A leucine on a helix stands out in this site, touched by every binding loop of the starting nanobody. It belongs to a RimK-like ATPgrasp N-terminal domain-containing protein from a Candidatus Bathyarchaeota archaeon. All structures and binding effects here are computed, not measured.

Target sequence: MNYKYAVCAQPLIGHIATYKAFFGKCDSNDEKVNEISKKVYETFKIPICKLHMQHVDGETYLCGLQHLTLEEISPSDISAISSHISAILGRGEFN

Starting nanobody: QVQLQESGGGLVQPGGSLRLSCAASGTLGNILLMGWYRQAPGKERELVASILINGFTLYAESVEGRFTISRDNVKNTLYLQMNSLKPEDTAMYYCRDLLGDSWGQGTQVTVSS

Here is the predicted structure of the unmutated complex.
């Protein structure tokens, strides 16, 4: 399934936020964000991406998905990716 | 997007060695965050080795000490040196670009007497 990038230029009723997602997990304490990220990963198996989500009236919606560029990956992102890869290697799991 | 092609698989006796290559080409042309996966008959693909953007390498416990992942950025090629091969290493081996999410077509490794 392809998600189109949807950005509300007039978000009086919504807020668009961007999250880096690694193996289905975001750097966020928001349970809805992480639930969406997990489902996206389970569906598409894209290990490293950006997710664009809209927050409206206490609900959270996926608006878009993009690959990360090399320039967007920070040293702390490398550490997070390493931790996920180590966990996968320790469990012997697919992806 | 990169295009990936594996080579170097074959039939080898237990205790033998093989070196797999993964040639990368395409728009980006760089192999910075990569992994080697394998899939034995009737099993799921599993990650066995990864090389990170900063050059760190990580290995599955089952291959650590026997397999070495490396890359040559001039040749744009990823390698997997496999030593002390065992029958349980028999599988189709795939390279994967984790950043751009590309897979190669695979190369067969068979370890048998």
């Amino acid at each position: 399934m392809n998600y189109k990038y949807a950005v509300c230029a007039q978000p009086l009723i919504g807020h668009i936020a961007t999250y880096k997602a690694f193996f289905g997990k975001c750097d966020s304490n928001d349970e809805k964000v992480n639930e969406i990220s997990k489902k996206v990963y389970e569906t598409f198996k894209i290990p490293i991406c950006k997710l664009h989500m809209q927050h409206v009236d206490g609900e959270t919606y996926l608006c878009g998905l993009q690959h990360l560029t090399l320039e967007e990956i920070s040293p702390s992102d490398i550490s997070a990716i390493s931790s996920h890869i180590s966990a996968i290697l320790g469990r012997g799991e697919f992806n | 997007q990169v295009q990936l092609q594996e080579s170097g698989g074959g039939l080898v006796q237990p205790g033998g060695s093989l070196r797999l290559s993964c040639a990368a080409s395409g728009t980006l042309g760089n192999i910075l965050l990569m992994g080697w996966y394998r899939q034995a008959p009737g099993k799921e693909r599993e990650l066995v080795a990864s090389i990170l953007i900063n050059g760190f390498t990580l290995y599955a416990e089952s291959v650590e000490g026997r397999f070495t992942i490396s890359r040559d950025n001039v040749k744009n090629t990823l390698y997997l040196q496999m030593n002390s091969l065992k029958p349980e290493d028999t599988a189709m081996y795939y390279c994967r670009d984790l950043l751009g999410d590309s897979w190669g077509q695979g190369t067969q490794v068979t370890v048998s007497s």

That leucine is target Leu70. The site also includes a helix running through Ile78 to Leu89 and a stretch from Lys45 to Ile48. Numbering is sequential along each chain, with no antibody scheme applied. Swaps are always in the binder, and each variant is built on and compared with the reference, the best design so far.

In CDR2, binder Leu52 rests on target Ser82, and binder Leu58 on target Ile85. With p.Leu52Phe and p.Leu58Ile, would the binder be expected to hold more firmly?

Result: No, less firmly. No reliable pose emerges, so contacts cannot explain the loss. The starting design remains the reference.

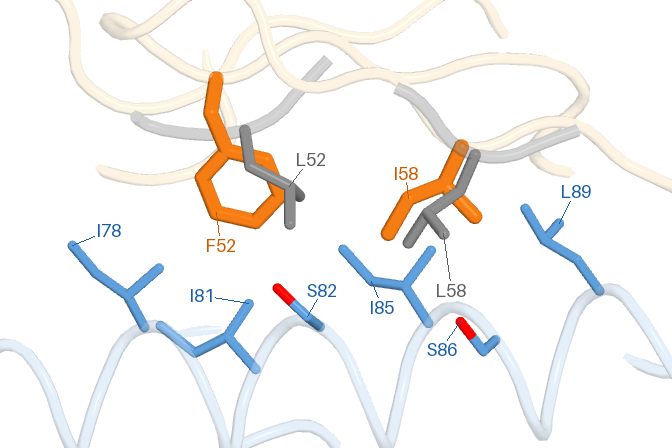
Swaps p.Leu52Phe and p.Leu58Ile near target Ser82 and Ile85, with old side chains gray, new ones orange and target residues blue. Only one of the repeated predictions is pictured each time, with dashes for its possible hydrogen bonds; the text goes by what most predictions agree on, which may be fewer bonds.

Binder Ile53, also in CDR2, lies against target Leu70, Ile73 and Ile78. Is combining p.Leu52Phe, p.Ile53Leu and p.Leu58Gln predicted to be neutral?

Result: No, it is beneficial, and all three swaps enter the reference. Phe52 spreads over target Ile78, Ile81, Ser82 and Ile85. Gln58 still touches Ile85 and hydrogen-bonds to the side chain and backbone of Ser82, while Leu53 has no lasting contact. A ring covering hydrophobic helix surface, beside an amide that satisfies a serine, plausibly explains the gain, though no swap is isolated.

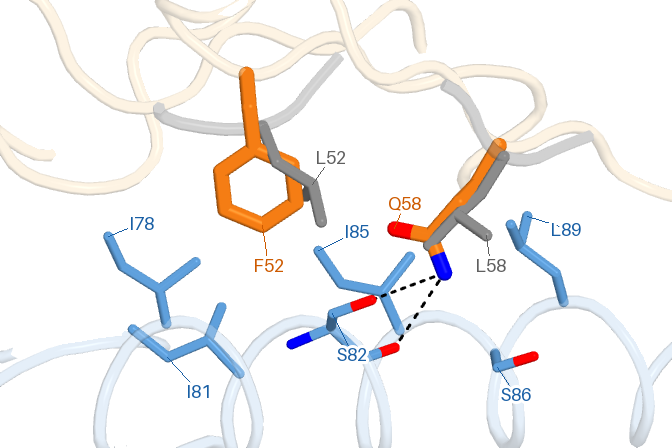
Swaps p.Leu52Phe and p.Leu58Gln beside target Ile78, Ile81, Ser82 and Ile85.

Binder Leu32 in CDR1 touches target Leu70, Ile73 and Ile78. In CDR3, Arg96 hydrogen-bonds to the target's Lys45 backbone and leans on Pro47, while Leu98 touches target Phe23 and Pro47. Do p.Leu32Gln, p.Arg96Gln and p.Leu98Gln together help, hurt or leave predicted binding alone?

Result: They hurt badly, leaving no trustworthy pose. Polar amides probably suit the leucines' greasy surroundings poorly, and glutamine lacks arginine's reach.

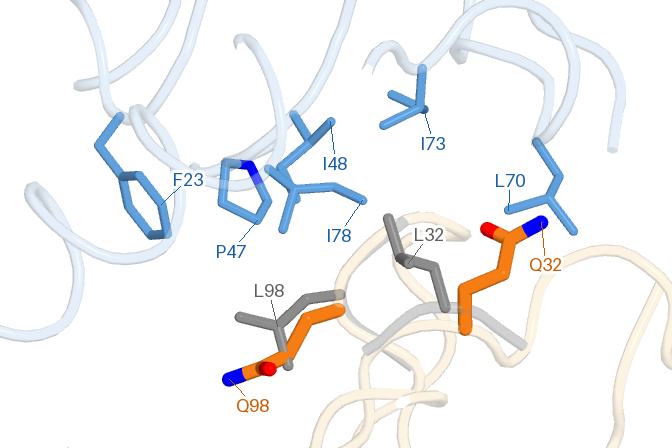
Swaps p.Leu32Gln and p.Leu98Gln, overlaid on the earlier pose, near target Phe23, Pro47, Leu70 and Ile73.

Binder Asn30 in CDR1 only grazes target Leu70, and binder Leu98 sits on target Phe23 and Pro47. Going by the prediction, keep or toss p.Asn30Arg with p.Leu98Ile?

Result: Toss; binding worsens. The pose shifts, with Arg30 merely brushing Leu70 and Ile98 brushing target Pro47 and Ile85. Binder Arg96 loses its hold on target Lys45 and Pro47, which may account for the decline.

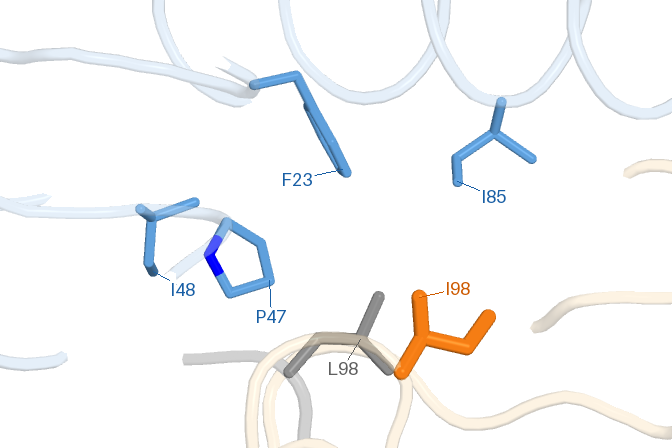
Swap p.Leu98Ile among target Phe23, Pro47, Ile48 and Ile85.

Next to Leu98 in CDR3, binder Leu99 nestles against target Ile48, Leu68 and Ile73. Would p.Leu98Ile with p.Leu99Phe tighten the modelled grip?

Result: No, it loosens greatly. Phe99 adds target Thr69 and Leu70 to its contacts, but Ile98 retains only Pro47, and binder Asp101 leaves target His67. These modest changes do not readily explain so large a drop.

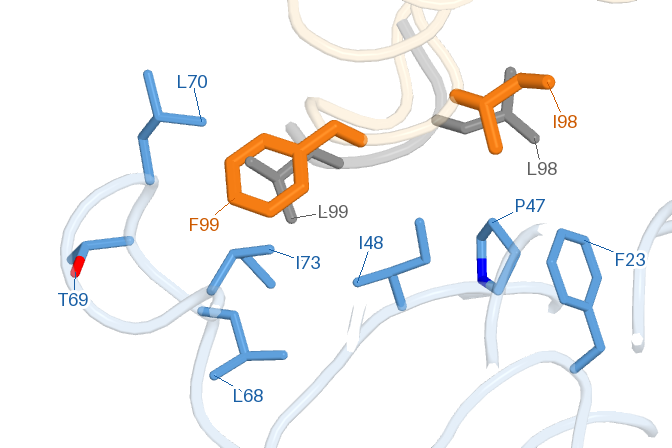
Swaps p.Leu98Ile and p.Leu99Phe near target Phe23, Pro47, Ile48, Leu68 and Ile73.

Binder Thr57 in CDR2 has no stable contact, Gln58 bonds to target Ser82 and touches Ile85, and Asp101 in CDR3 meets target His67. Are p.Thr57Pro, p.Gln58Leu and p.Asp101Pro together neutral for predicted binding?

Result: No, they are strongly detrimental, and the pose becomes uncertain. Leucine cannot make glutamine's side-chain hydrogen bonds, and the prolines may distort their loops.

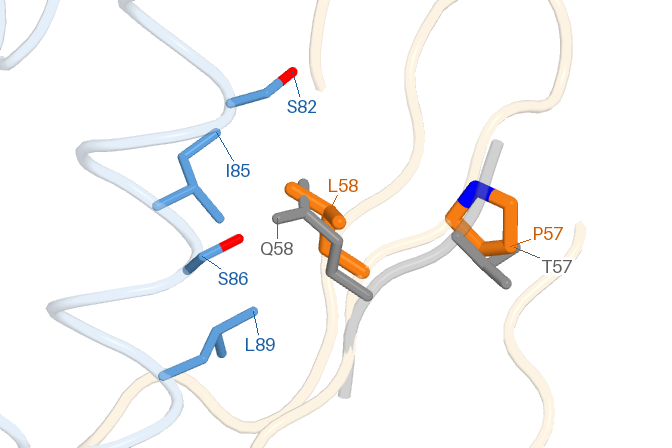
Swaps p.Thr57Pro and p.Gln58Leu near target Ser82, Ile85 and Ser86.

Binder Asn30 still skims target Leu70, and binder Leu99 touches target Ile48, Leu68 and Ile73. How does p.Asn30Arg with p.Leu99Phe rate in the model: helpful, harmful or neutral?

Result: Helpful, and this becomes the reference. Arg30 lies along Leu70 and forms a salt bridge with target Glu71. Phe99 extends to Thr69 and Leu70, and binder Leu53 now reaches Leu70 too. Charge pairing beside a better-covered hydrophobic patch is the likely benefit. Both swaps lost earlier alongside p.Leu98Ile, so their company matters.

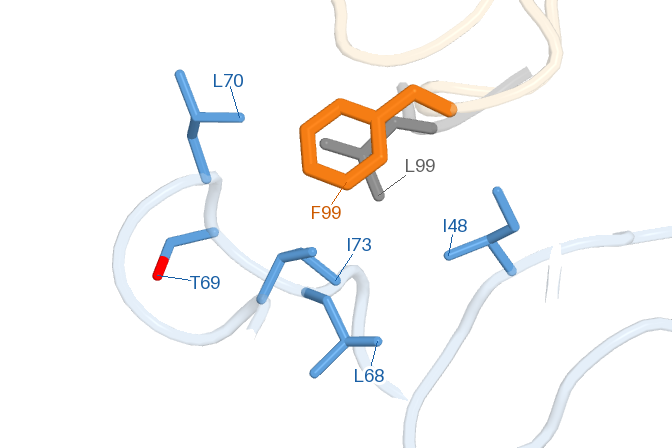
Swap p.Leu99Phe against target Ile48, Leu68, Thr69, Leu70 and Ile73.

Binder Phe56 in CDR2 hardly reaches target Ser82, and binder Leu98 now rests on target Phe23. Keep or toss p.Phe56Thr with p.Leu98Ile, on predicted binding?

Result: Either; binding is about the same, and the reference stays. Thr56 makes no lasting contact, Ile98 touches Phe23 and Pro47, and binder Leu53 slips off target Leu70. The cost of isoleucine at 98 apparently depends on the rest of the binder.

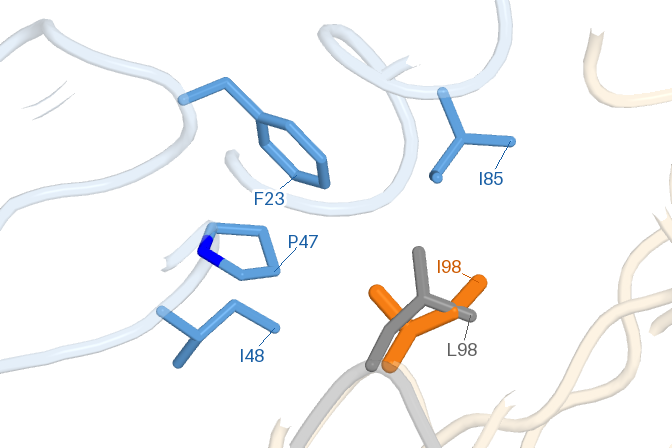
Swap p.Leu98Ile beside target Phe23 and Pro47.

Binder Arg30 engages target Leu70 and Glu71, while binder Arg96 holds the target's Lys45 backbone and Pro47. Would p.Arg30His with p.Arg96Ser give a firmer computed hold?

Result: No, a far weaker one. His30 just brushes Leu70, without the salt bridge, and Ser96 makes no steady contact. Both side chains seem too short to replace arginine.

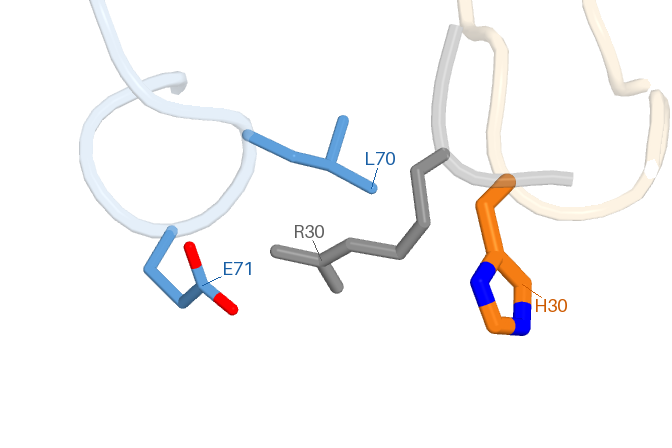
Swap p.Arg30His near target Leu70 and Glu71.

Binder Gly29 in CDR1 lightly touches target Leu70, and binder Arg96 bonds to target Lys45. Is p.Gly29Ile with p.Arg96Thr a neutral change in the prediction?

Result: No, it is very damaging, with no dependable pose. Threonine probably cannot reach the Lys45 backbone, and isoleucine may strain a loop that relies on glycine's flexibility.

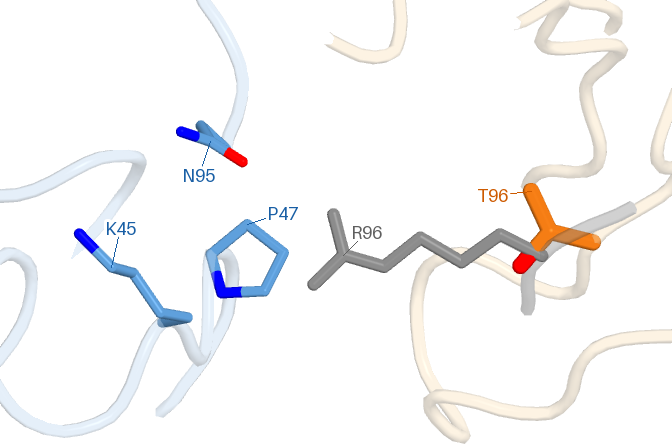
Swap p.Arg96Thr near target Lys45 and Pro47.

Binder Leu32 covers target Leu70, Ile73 and Ile78, while Gly100 in CDR3 grazes target His67. Are p.Leu32Val and p.Gly100Asn together expected to help, hurt or do neither?

Result: They hurt severely. Val32 only skims Leu70, Asn100 has no steady partner, and binder Leu53 loses Leu70. Valine is hydrophobic but likely too short for this patch, although losing the glycine may contribute.

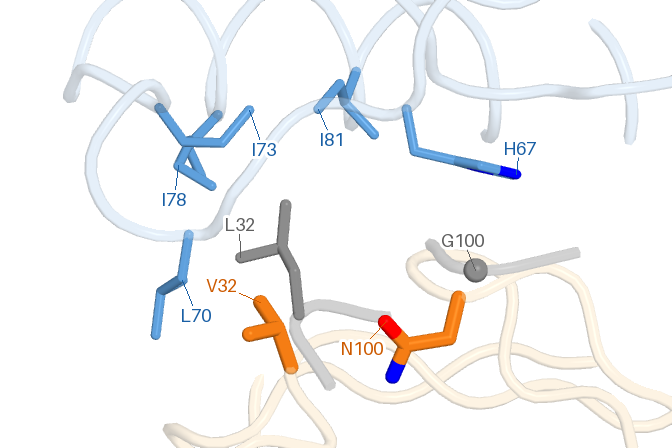
Swaps p.Leu32Val and p.Gly100Asn near target His67, Leu70, Ile73 and Ile78.

Binder Gln58 now bonds to target Ser82 and Ser86, and binder Phe99 spans target Ile48, Leu68, Thr69, Leu70 and Ile73. Does the model say keep or toss p.Gln58Leu with p.Phe99Leu?

Result: Toss; binding worsens sharply and no convincing pose remains. Restoring these starting leucines presumably gives up both the hydrogen bonds and the ring's wider coverage.

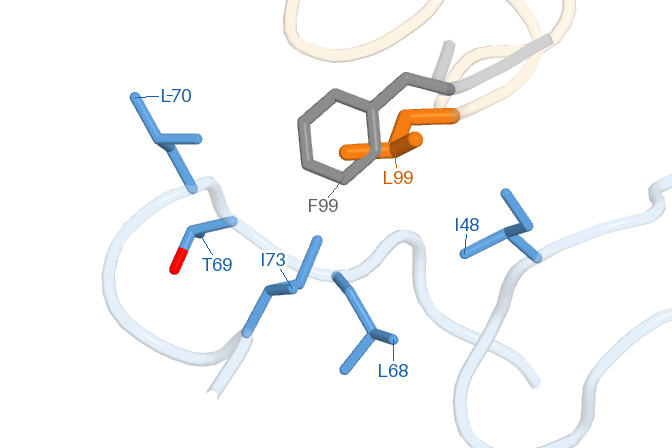
Swap p.Phe99Leu among target Ile48, Leu68, Thr69, Leu70 and Ile73.

Binder Arg30 pairs with target Glu71, Arg96 bonds to target Lys45, and Phe99 covers the patch around target Leu68. With p.Arg30Trp, p.Arg96Glu and p.Phe99Gln, would predicted binding be firmer?

Result: No, much weaker, and the placement is unreliable. Tryptophan cannot form a salt bridge, glutamate cannot donate arginine's hydrogen bond, and glutamine is polar. Any of these could be responsible.

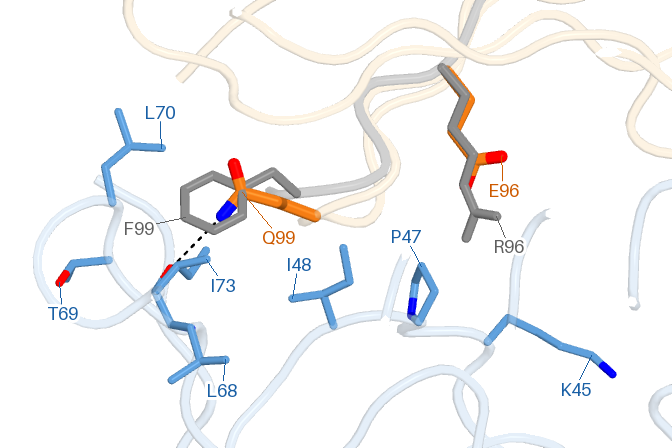
Swaps p.Arg96Glu and p.Phe99Gln near target Lys45, Pro47, Leu68 and Leu70.

Binder Phe52 lies on target Ile78, Ile81 and Ser82, Phe56 grazes Ser82, and Asp101 touches target Ile46 and Pro47. Are p.Phe52Tyr, p.Phe56Lys and p.Asp101Gly neutral in the calculation?

Result: No, they are highly detrimental. Tyr52 and Lys56 both hydrogen-bond to Ser82, but Tyr52 leaves the isoleucines, Gly101 loses contact, and binder Phe99 comes off target Thr69 and Leu70. The new bonds apparently cannot repay the lost packing.

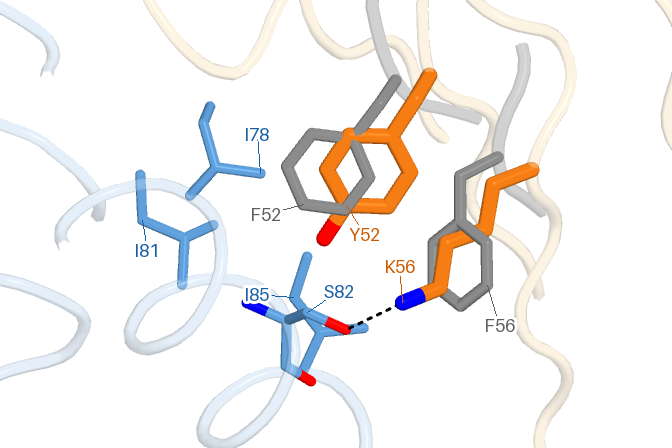
Swaps p.Phe52Tyr and p.Phe56Lys beside target Ile78, Ile81 and Ser82.

Binder Arg30 meets target Leu70 and Glu71, and binder Gln58 bonds to target Ser82 and Ser86. What is the predicted rating for p.Arg30Asn with p.Gln58Glu: helps, hurts or neutral?

Result: Hurts. Asn30 forms no salt bridge and scarcely touches Leu70. Glu58 keeps target Ile85 and the Ser86 bond but loses Ser82, probably because a carboxylate cannot donate hydrogen bonds as an amide does.

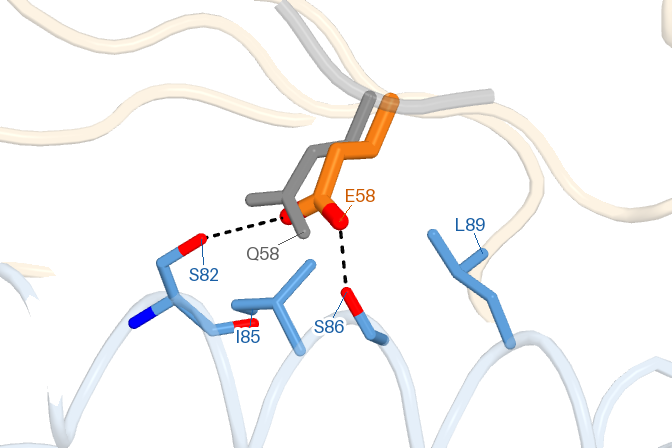
Swap p.Gln58Glu near target Ser82, Ile85 and Ser86.

Binder Leu28 in CDR1 has no regular target contact, and binder Phe56 just reaches target Ser82. Keep or toss p.Leu28Ile with p.Phe56Leu, as far as modelled binding goes?

Result: Keep; binding improves, and both swaps join the reference. Ile28 stays clear of the target and Leu56 only brushes Ser82, so the contacts do not explain the gain.

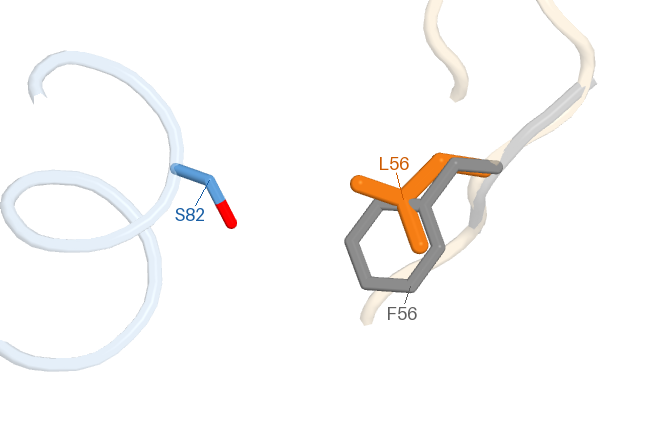
Swap p.Phe56Leu near target Ser82.

Binder Phe52 sits on target Ile78, Ile81 and Ser82, and binder Arg96 on target Lys45 and Pro47. Would p.Phe52Trp with p.Arg96Ile be expected to hold more firmly?

Result: No, far less firmly. Trp52 keeps the isoleucines but loses Ser82, and Ile96 makes no lasting contact. The binder's framework Arg45 takes up a bond to the target's Lys45 backbone, yet binder Arg30 loses Leu70 and Glu71. This suggests a rearrangement that costs more than it recovers.

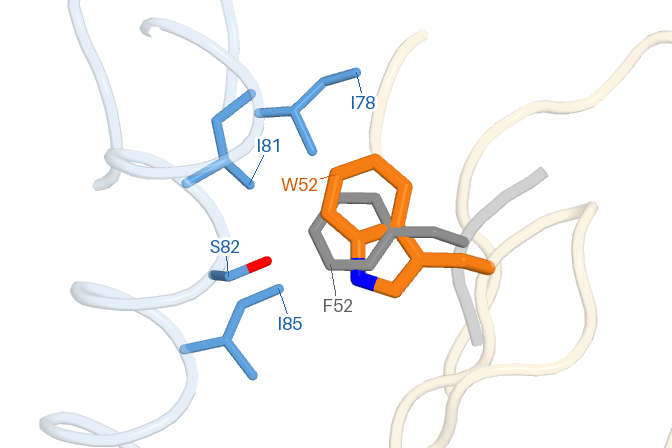
Swap p.Phe52Trp beside target Ile78, Ile81, Ser82 and Ile85.

Binder Leu33 in CDR1 touches target Ile85, Arg96 bonds to target Lys45, and Asp101 meets target Ile46. Are p.Leu33Phe, p.Arg96His and p.Asp101Gln together predicted to be neutral?

Result: No, they are very harmful, and no credible pose is found. Histidine likely falls short of Lys45, and the ring at 33 may crowd the interface.

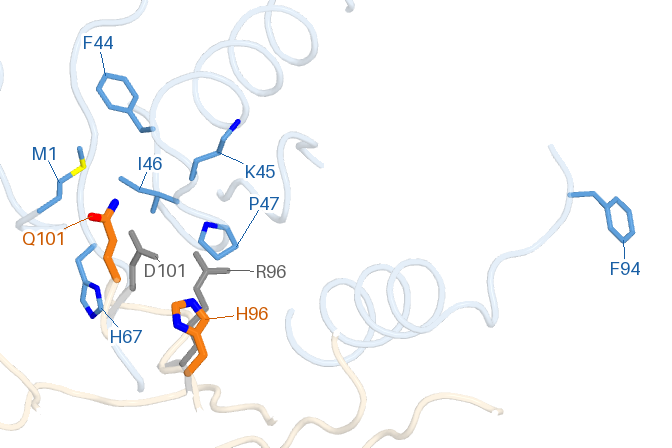
Swaps p.Arg96His and p.Asp101Gln near target Lys45, Ile46, Pro47 and His67.

The best design carries p.Leu28Ile, p.Asn30Arg, p.Leu52Phe, p.Ile53Leu, p.Phe56Leu, p.Leu58Gln and p.Leu99Phe. It is predicted to bind far better than the start, with a confidently modelled interface.

Final nanobody: QVQLQESGGGLVQPGGSLRLSCAASGTIGRILLMGWYRQAPGKERELVASIFLNGLTQYAESVEGRFTISRDNVKNTLYLQMNSLKPEDTAMYYCRDLFGDSWGQGTQVTVSS

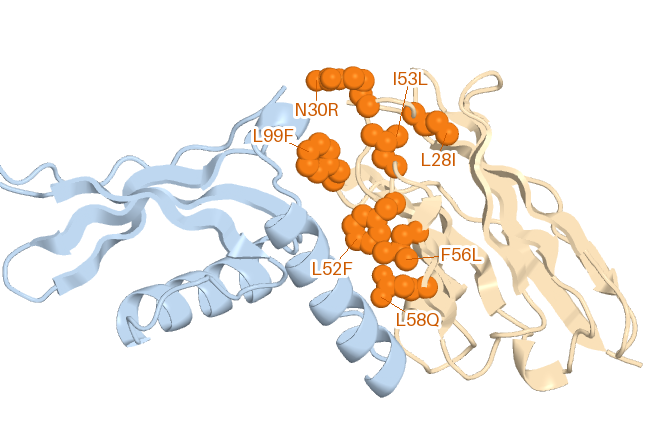
The final complex, with the target pale blue, the binder pale orange and side chains that differ from the start as orange spheres.

The predictions favor broad hydrophobic coverage of this target: binder Phe99 over Ile48, Leu68, Leu70 and Ile73, binder Leu32 against Leu70, Ile73 and Ile78, and binder Phe52 on Ile78 and Ile81. Binder Leu33 and framework Leu47 add packing on target Ile85. Around these, they favor long polar side chains with specific partners: binder Arg30 for target Glu71, Gln58 for target Ser82 and Ser86, and Arg96 for the target's Lys45 backbone. Binder position 56 appears more forgiving.

They disfavor replacing Arg96, since every variant that does so fares far worse. They also disfavor shorter or polar side chains at 32 and 99, tyrosine or tryptophan at 52, and giving up the amide at 58. Because every swap comes with others, these preferences are inferences from combinations.